# Interface replacements in a nanobody designed against a cell division ATP-binding protein

The target was the cell division transport system ATP-binding protein from Candidatus Peregrinibacteria.

Target sequence: MIVLREVTKTFGKKTVLDAVSLTINPGEFVCIVGPSGAGKSTLLKLLIGAERVTTGGIEVDGADLRGVPPPVLQLYRRRVGFIFQDERLIPHRTVAENAAFPLEASGWSDAAIRERTGDVLQLLGLSALANTLPAALSGGERARTAIARAIIHEPMILLADEPTGDLDPEQSLQILRIFQQLHQAGTTVVLATHDSHLVDSLQTRVVQLKDGKVVQDATGGYPSAPPPAAKHEILTKTPEESPPGSEPPEKRTIKITAIHS

Starting nanobody, numbered sequentially along the chain: EVQLVESGGGLVQPGGSLRLSCAASGFTFNTYEMYWVRQAPGKGLEWVSEITPGGYATKYPDSVKGRFTISRDNAKNTLYLQMNSLRPEDTAVYYCAKEVFLPGADPLAYRGQGTLVTVSS

This is the structural model for those sequences.
Amino acid sequence: MIVLREVTKTFGKKTVLDAVSLTINPGEFVCIVGPSGAGKSTLLKLLIGAERVTTGGIEVDGADLRGVPPPVLQLYRRRVGFIFQDERLIPHRTVAENAAFPLEASGWSDAAIRERTGDVLQLLGLSALANTLPAALSGGERARTAIARAIIHEPMILLADEPTGDLDPEQSLQILRIFQQLHQAGTTVVLATHDSHLVDSLQTRVVQLKDGKVVQDATGGYPSAPPPAAKHEILTKTPEESPPGSEPPEKRTIKITAIHS
Amino acid sequence: EVQLVESGGGLVQPGGSLRLSCAASGFTFNTYEMYWVRQAPGKGLEWVSEITPGGYATKYPDSVKGRFTISRDNAKNTLYLQMNSLRPEDTAVYYCAKEVFLPGADPLAYRGQGTLVTVSS
């Protein structure tokens, strides 16, 4: 559970967030909406600990982010997947290599990396492009590659900053369906966007920012309970507990893991 | 409320095998790393194994590597520890532990009451 308590963020004399109070429960899908400059990106950067609050506080599972040592903050960031507005793919690495990068940094075995990467690329419709360089990708394919990298290490929370901002409406809806699948599998999803039309199609909790303030939050009007883990198609991979060719085992869960290196 | 209930402990001879189970409830099991830890009589907690949320990766200390296998069934919200080639020094209370998302004072704060494993002739 993430709790923001009267959070204010200033840069010099400019106040970007002004006394923001917000609670994000495990397993929620929350859309942060508002115009450009409303503070959405700054809010997400505060949630990953990339920025520090000026006043107020942010608690994660009861611990104040301001009070954690830098090594503990690094552990926290590894449990968070972040999709930047600009995709930041490594241009000399393939789709598979870009996606797998967080697992290589985490010391996974080559076999585990190969299996996880294959499953994530299949989930995102990228299997045929696994050996393709980013320069040969469409905008939608680059966006999906960035999502693959953000979810490959199984983060508990996915923060997406305008992930569809450069996409046409059809590609945007495809990306949003991916986020819905991750949410149905139990991932907490926080999506920042200025596109109210896309948000209306999701029927999720909506938090509206204007001039750095929360001006609407539909918590009271919508079901707030996290989705149960009843949908396991994303969660299950072919585990090797059974002999090959017998019954297919349930797919392994997709969970964005942080922390424990 | 987070609940972790271990079972499957008991008395076993050296060289024997046991399978421990942990029933999890009160949280989204499939989104957390899970651990087995143990406490031998008069000793502190010792990490025994770790598994990623999807079960893709596992880790073991050298003391149990090759003998113990952690696994999970996310459809049943259950964690397992298969223990083979048991030795007297494996005698301990075994705990199932949930990952702490932001570890403060105790990274193993969420664990069950444990199940006793005794390896003795």
């Amino acid at each position: 559970m993430i709790v923001l308590r009267e959070v204010t963020k200033t840069f010099g004399k400019k106040t970007v967030l002004d006394a923001v109070s917000l609670t994000i429960n495990p397993g929620e899908f929350v859309c942060i909406v508002g115009p450009s400059g409303a503070g959405k990106s700054t809010l997400l950067k505060l949630l990953i600990g990339a920025e520090r609050v000026t006043t107020g506080g942010i608690e994660v599972d009861g611990a104040d982010l301001r009070g954690v040592p830098p090594p503990v903050l690094q552990l926290y960031r590894r449990r968070v997947g972040f999709i930047f507005q600009d995709e930041r793919l490594i241009p000399h690495r393939t789709v598979a290599e870009n996606a797998a990068f967080p697992l290589e940094a985490s010391g996974w075995s080559d076999a585990a990396i190969r299996e996880r990467t294959g499953d994530v690329l299949q989930l995102l419709g990228l299997s045929a492009l696994a050996n393709t360089l980013p320069a040969a990708l469409s905008g939608g394919e680059r966006a999906r590659t960035a999502i693959a990298r953000a979810i490959i290490h199984e983060p508990m929370i996915l923060l997406a900053d305008e992930p569809t901002g450069d996409l046409d409406p059809e590609q945007s809806l495809q990306i949003l369906r991916i986020f819905q699948q991750l949410h149905q599998a139990g991932t907490t999803v926080v999506l920042a966007t200025h596109d109210s039309h896309l948000v209306d199609s999701l029927q999720t909790r909506v938090v509206q920012l204007k001039d750095g303030k929360v001006v609407q939050d539909a918590t009271g009007g919508y079901p707030s309970a996290p989705p149960p883990a009843a949908k396991h198609e994303i969660l299950t991979k072919t585990p090797e507990e059974s002999p090959p060719g017998s019954e297919p085992p349930e797919k392994r869960t997709i969970k964005i893991t942080a922390i424990h290196s | 409320e987070v609940q972790l209930v271990e079972s499957g402990g008991g008395l076993v001879q050296p060289g024997g095998s046991l399978r421990l189970s942990c029933a999890a409830s009160g949280f989204t099991f499939n989104t957390y790393e899970m651990y087995w830890v143990r406490q031998a009589p008069g000793k502190g907690l010792e990490w025994v194994s770790e598994i990623t949320p999807g079960g893709y990766a596992t880790k073991y200390p050298d003391s149990v590597k090759g003998r113990f296998t952690i696994s999970r069934d996310n459809a049943k919200n259950t964690l397992y520890l298969q223990m083979n080639s048991l030795r007297p020094e494996d005698t301990a209370v075994y705990y199932c532990a949930k990952e702490v998302f932001l570890p403060g004072a105790d990274p193993l704060a969420y664990r069950g009451q444990g199940t006793l494993v005794t390896v003795s002739s």

All structures and outcomes described here were predicted by computation, and none was verified by experiment.

## CDR1 and residues of the neighbouring loops

The first round changed binder tyrosine 32 to phenylalanine and lysine 59 to glutamate, and the outcome was a predicted loss of binding. Tyr32, in CDR1, had rested against target Met156, while Lys59, in CDR2, only grazed target Ser106. The variant could not be placed reliably, and the starting design remained the baseline.

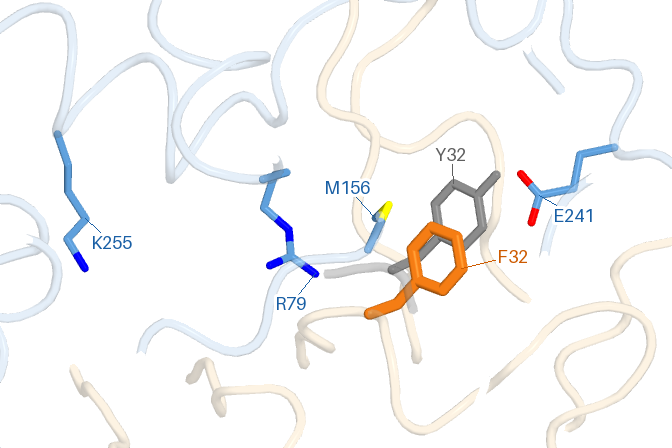
Tyrosine 32 to phenylalanine near target Arg79 and Met156, with the old side chain gray, the new one orange and target residues blue. The close-ups each come from a single predicted structure, whose polar contacts are dashed; only those that persist from model to model count as bonds in the text.

Changing tyrosine 32 to phenylalanine alone also hurt predicted binding and was discarded. Phenylalanine retained the ring that had met target Met156, suggesting that the hydroxyl mattered, although the contacts did not show why and no dependable pose emerged.

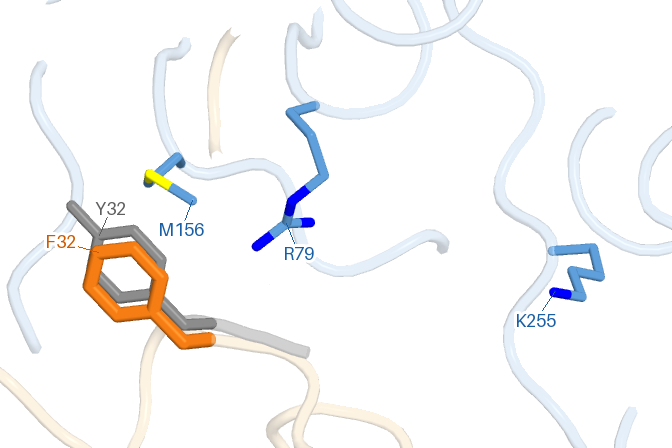
Tyrosine 32 to phenylalanine alone, beside target Arg79 and Met156.

Threonine 31 to isoleucine, when placed in the baseline, shifted modelled binding favorably and was carried forward. Both CDR1 residues hydrogen-bonded through their backbone to target Arg79 and lay against target Gly186. The pose shifted, and binder Leu102 lost contact with target Leu65. A nonpolar side chain may have suited the loop at Gly186 better, since burying a hydroxyl costs its interactions with water.

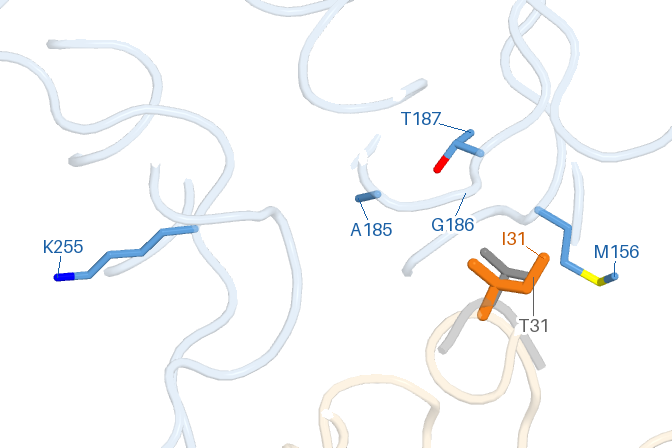
Threonine 31 to isoleucine beside target Ala185, Gly186 and Thr187.

The outcome of changing asparagine 30 to phenylalanine and phenylalanine 101 to leucine was no real change in predicted binding. In a different pose, CDR1 position 30 exchanged a hydrogen bond to the backbone of target Ala185 for packing against Ala185 and Gly186. In CDR3, the smaller Leu101 still met target Asp61, Tyr76, Arg79 and Met156, but no longer Val60 or Ile157. The replacements could have been individually neutral or have offset each other, and neither was kept.

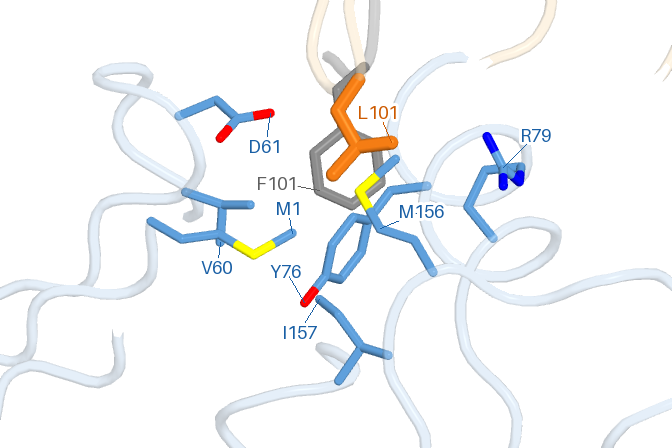
Phenylalanine 101 to leucine among target Val60, Asp61, Tyr76, Arg79 and Met156.

Changing proline 53 to arginine hurt computed binding severely and was rejected. This CDR2 proline had sat against target Glu154. Although arginine could in principle pair with that carboxylate, the variant had no convincing placement, so the loop probably depended on proline's compactness or rigidity.

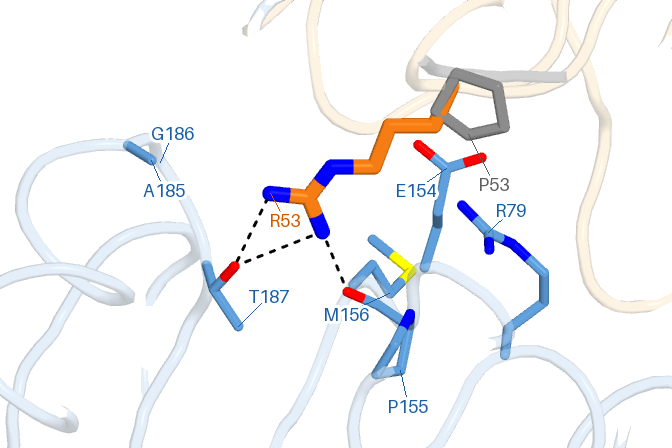
Proline 53 to arginine near target Glu154, Pro155 and Met156.

Back in CDR1, isoleucine 31 to leucine left expected binding about where it was. The pose moved, but the backbone bond to target Arg79 and the packing against Gly186 persisted, suggesting that the position of the side chain's branch mattered little. Ile31 stayed.

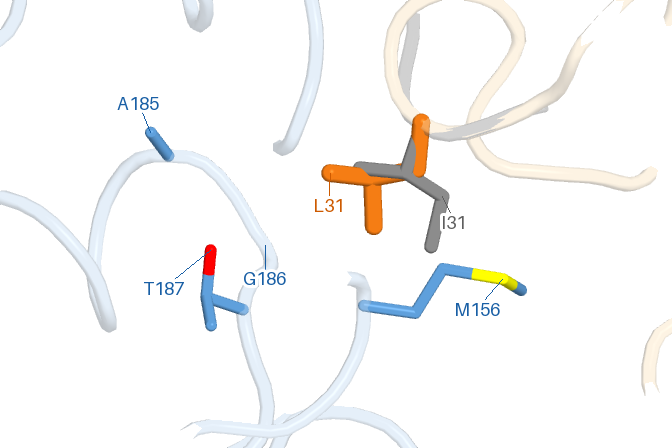
Isoleucine 31 to leucine beside target Met156 and Gly186.

The outcome of isoleucine 31 to valine was likewise no real change in predicted binding, and the baseline stood. Valine preserved the same contacts in a shifted pose. Because it resembles threonine in shape yet performed like isoleucine, the earlier gain probably reflected nonpolar character more than size.

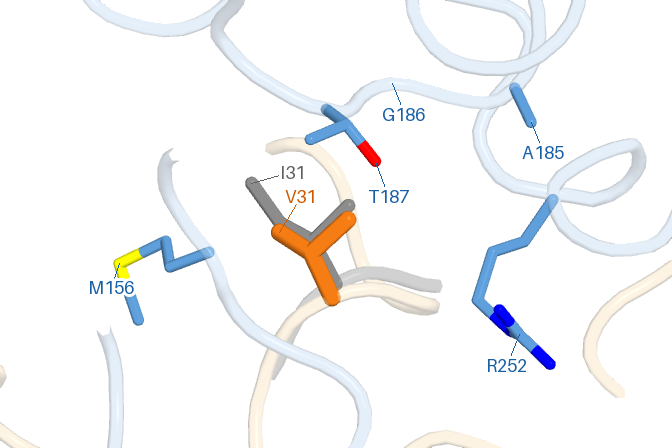
Isoleucine 31 to valine beside target Ala185, Gly186 and Thr187.

## The target surfaces around Trp108, Arg79 and Glu154

The tyrosine 56 to asparagine replacement greatly hurt modelled binding and was dropped. This CDR2 tyrosine had lain across target Trp108 and the helical residues Glu115, Arg116 and Asp119, hydrogen-bonding to the last. Asparagine gave no trustworthy pose, presumably being too short to cover that surface or reach the aspartate.

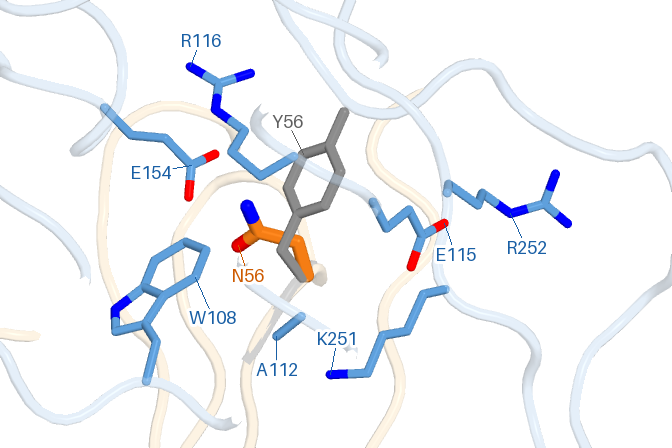
Tyrosine 56 to asparagine, superposed on the baseline pose near target Trp108, Glu115 and Arg116.

Glutamate 99 to leucine shifted predicted binding unfavorably and was not retained. The CDR3 glutamate had pressed against target Arg79 and formed a salt bridge with it. Leucine could not supply that charge pairing, a likely reason for the loss, and its complex was poorly defined.

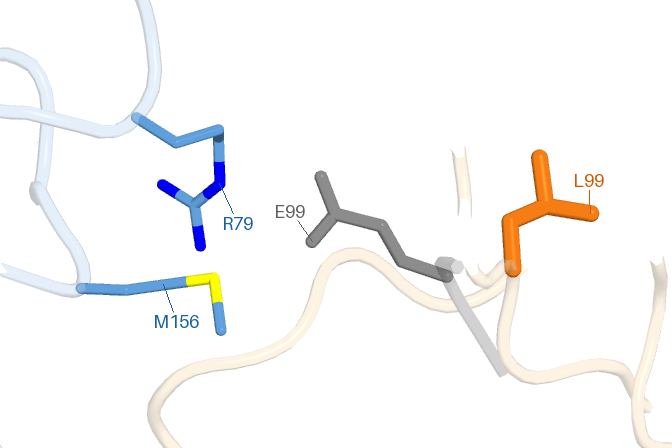
Glutamate 99 to leucine, laid onto the baseline pose beside target Arg79 and Met156.

The outcome of tyrosine 32 to glutamate was a large computed loss of binding, so Tyr32 remained. No reliable pose was found, but a carboxylate would be a poor substitute for an aromatic ring against the nonpolar side chain of target Met156.

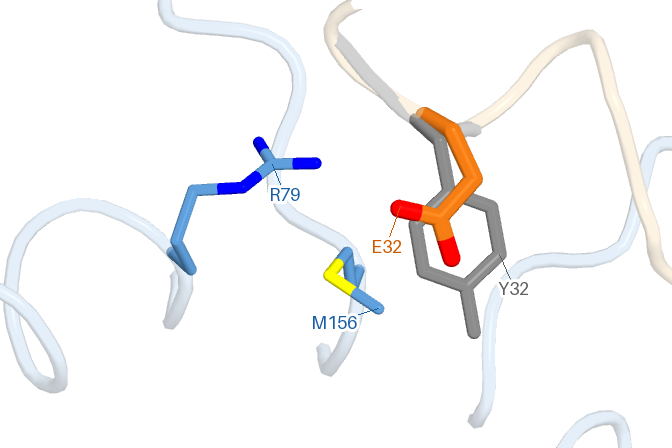
Tyrosine 32 to glutamate, superposed on the baseline pose near target Arg79 and Met156.

Changing proline 53 to arginine together with glutamate 99 to valine hurt predicted binding badly, and neither was adopted. The pair removed both the proline against target Glu154 and the charge partner of target Arg79, leaving the pose uncertain. Since Arg53 alone had caused a large loss, valine's contribution could not be judged.

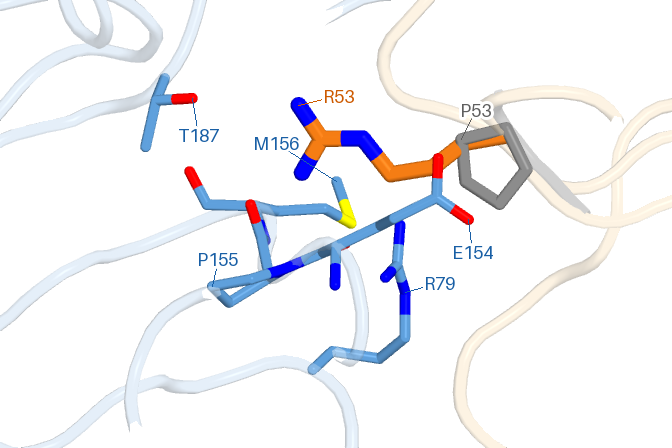
Proline 53 to arginine in the double variant, laid onto the baseline pose near target Arg79 and Glu154.

Tyrosine 32 to serine and glycine 55 to lysine, introduced together, moved expected binding unfavorably and were set aside. Serine lacked the ring that had covered target Met156, while Gly55, in CDR2, had made no consistent target contact. Losing the tyrosine was a plausible cause, but the effects were not separated and the new contacts could not be established.

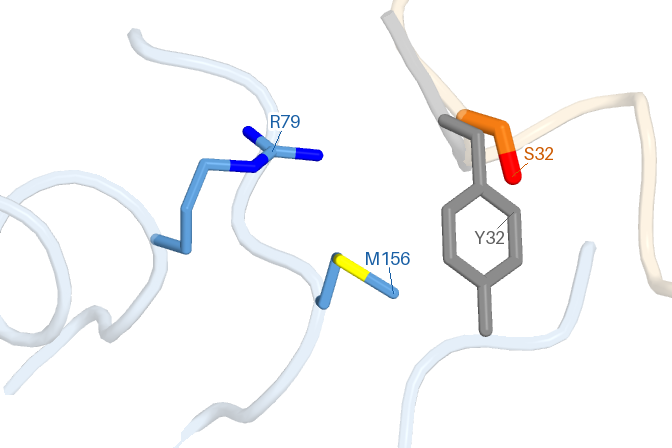
Tyrosine 32 to serine beside target Arg79 and Met156.

The outcome of threonine 52 to asparagine with tyrosine 56 to leucine was a large predicted loss, leaving the baseline unchanged. Both original CDR2 residues had leaned on target Trp108, and the variant had no credible placement. Leucine offered neither a flat ring nor a hydrogen bond to target Asp119, though Asn52 may also have contributed.

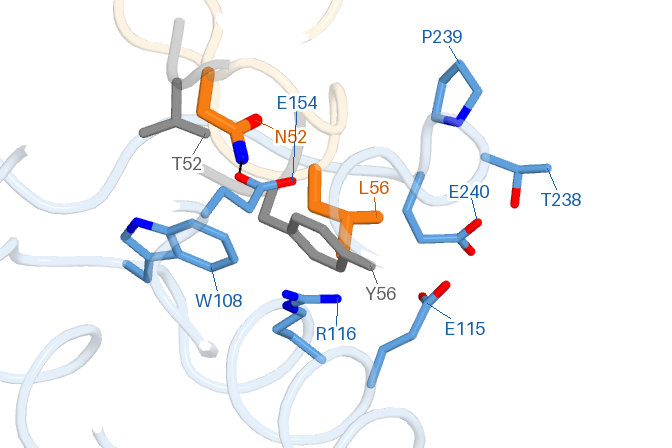
Tyrosine 56 to leucine and threonine 52 to asparagine near target Trp108, Glu115 and Arg116.

The glycine 54 to tyrosine replacement was roughly neutral for modelled binding and was not taken up. In a different pose, this CDR2 position kept its backbone hydrogen bond to target Glu154, packed against Arg116, Glu154, Leu235 and Thr236, and formed a main-chain hydrogen bond with the backbone of target Lys237. A large ring was thus accommodated, but the added contacts brought no evident benefit.

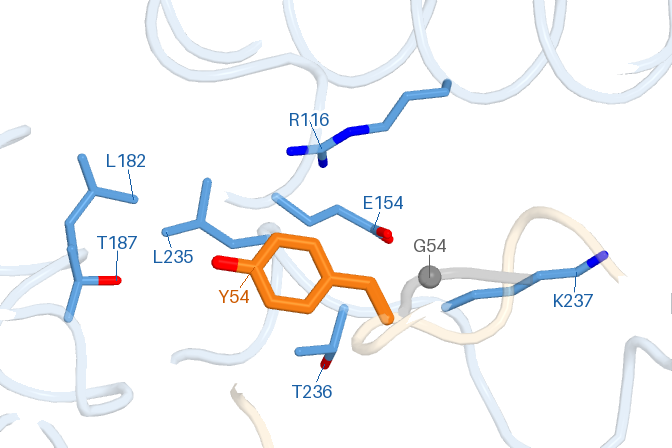
Glycine 54 to tyrosine among target Arg116, Glu154, Leu235, Thr236 and Lys237.

Threonine 28 to valine and tyrosine 56 to asparagine, placed in the baseline, shifted predicted binding sharply for the worse and were discarded. Thr28, in CDR1, had only brushed target Ala185 and Gly186. The new pose was unresolved, but removing Tyr56 from the target's Trp108 surface had already been very costly alone and probably sufficed to explain the result.

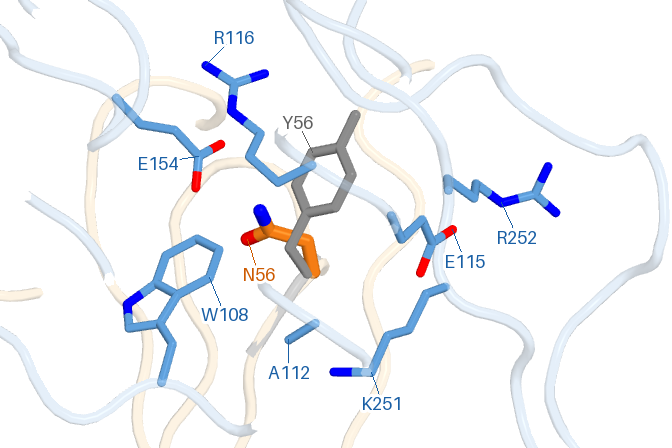
Tyrosine 56 to asparagine in the double variant, superposed on the baseline pose near target Trp108, Glu115 and Arg116.

## CDR3 and the target surface from Val60 to Tyr76

The outcome of leucine 102 to phenylalanine was a predicted gain in binding, and this variant became the baseline. Leu102 had contacted target Val60, Ala63 and Tyr76. In a different pose, Phe102 kept those partners and also reached Leu65, Val68 and Val72. The broader ring appeared to cover this largely hydrophobic patch more completely.

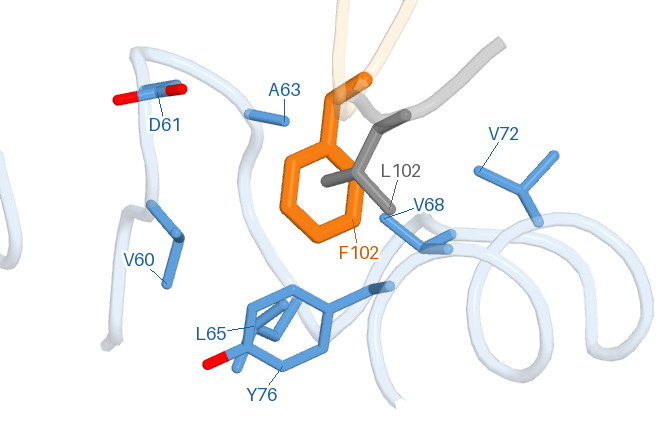
Leucine 102 to phenylalanine among target Val60, Ala63, Leu65, Val68, Val72 and Tyr76.

Changing phenylalanine 101 to leucine and glycine 104 to arginine helped computed binding, and both were kept. By then Phe101 contacted only target Asp61, Arg79 and Met156, all of which Leu101 retained as the pose shifted. Gly104 had lacked a steady partner, whereas Arg104 hydrogen-bonded to the backbone of target Asp61. That bond may have contributed, but neither replacement was tested alone.

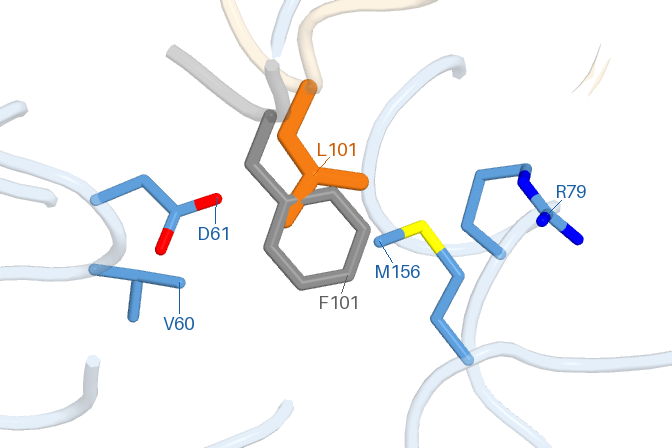
Phenylalanine 101 to leucine beside target Val60, Asp61, Arg79 and Met156.

## The interface as a whole

The best design carried Ile31, Leu101, Phe102 and Arg104. It was predicted to bind far better than the starting nanobody, through a confidently modelled interface.

Final nanobody: EVQLVESGGGLVQPGGSLRLSCAASGFTFNIYEMYWVRQAPGKGLEWVSEITPGGYATKYPDSVKGRFTISRDNAKNTLYLQMNSLRPEDTAVYYCAKEVLFPRADPLAYRGQGTLVTVSS

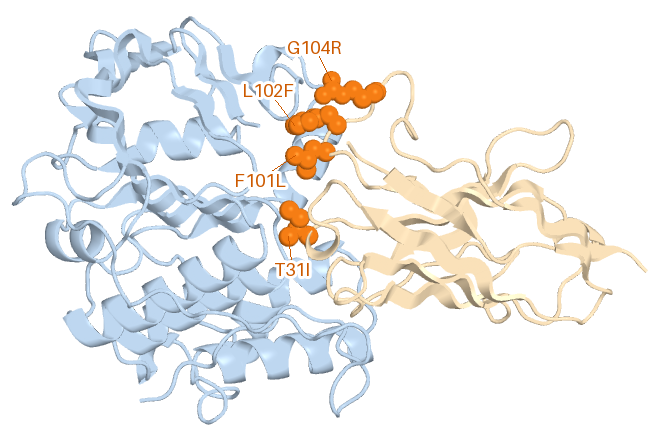
The final complex, with the target pale blue, the binder pale orange and side chains differing from the start as orange spheres.

In CDR1, the predictions favored an aliphatic residue at position 31 against target Gly186, with isoleucine, leucine and valine about equal, and tyrosine at 32 against target Met156. In CDR2, they favored proline at 53 beside target Glu154 and tyrosine at 56, with its ring over target Trp108 and a hydrogen bond to Asp119. In CDR3, they favored glutamate at 99 opposite target Arg79, phenylalanine at 102 on the hydrophobic patch, and Leu101 together with Arg104 near target Asp61.

The replacements most to be avoided, according to the predictions, were arginine at binder position 53, glutamate at 32 and those removing the ring at 56. Even phenylalanine at 32 was disfavored, as was leucine in place of the charge at 99, while extra bulk at 54 offered no predicted advantage.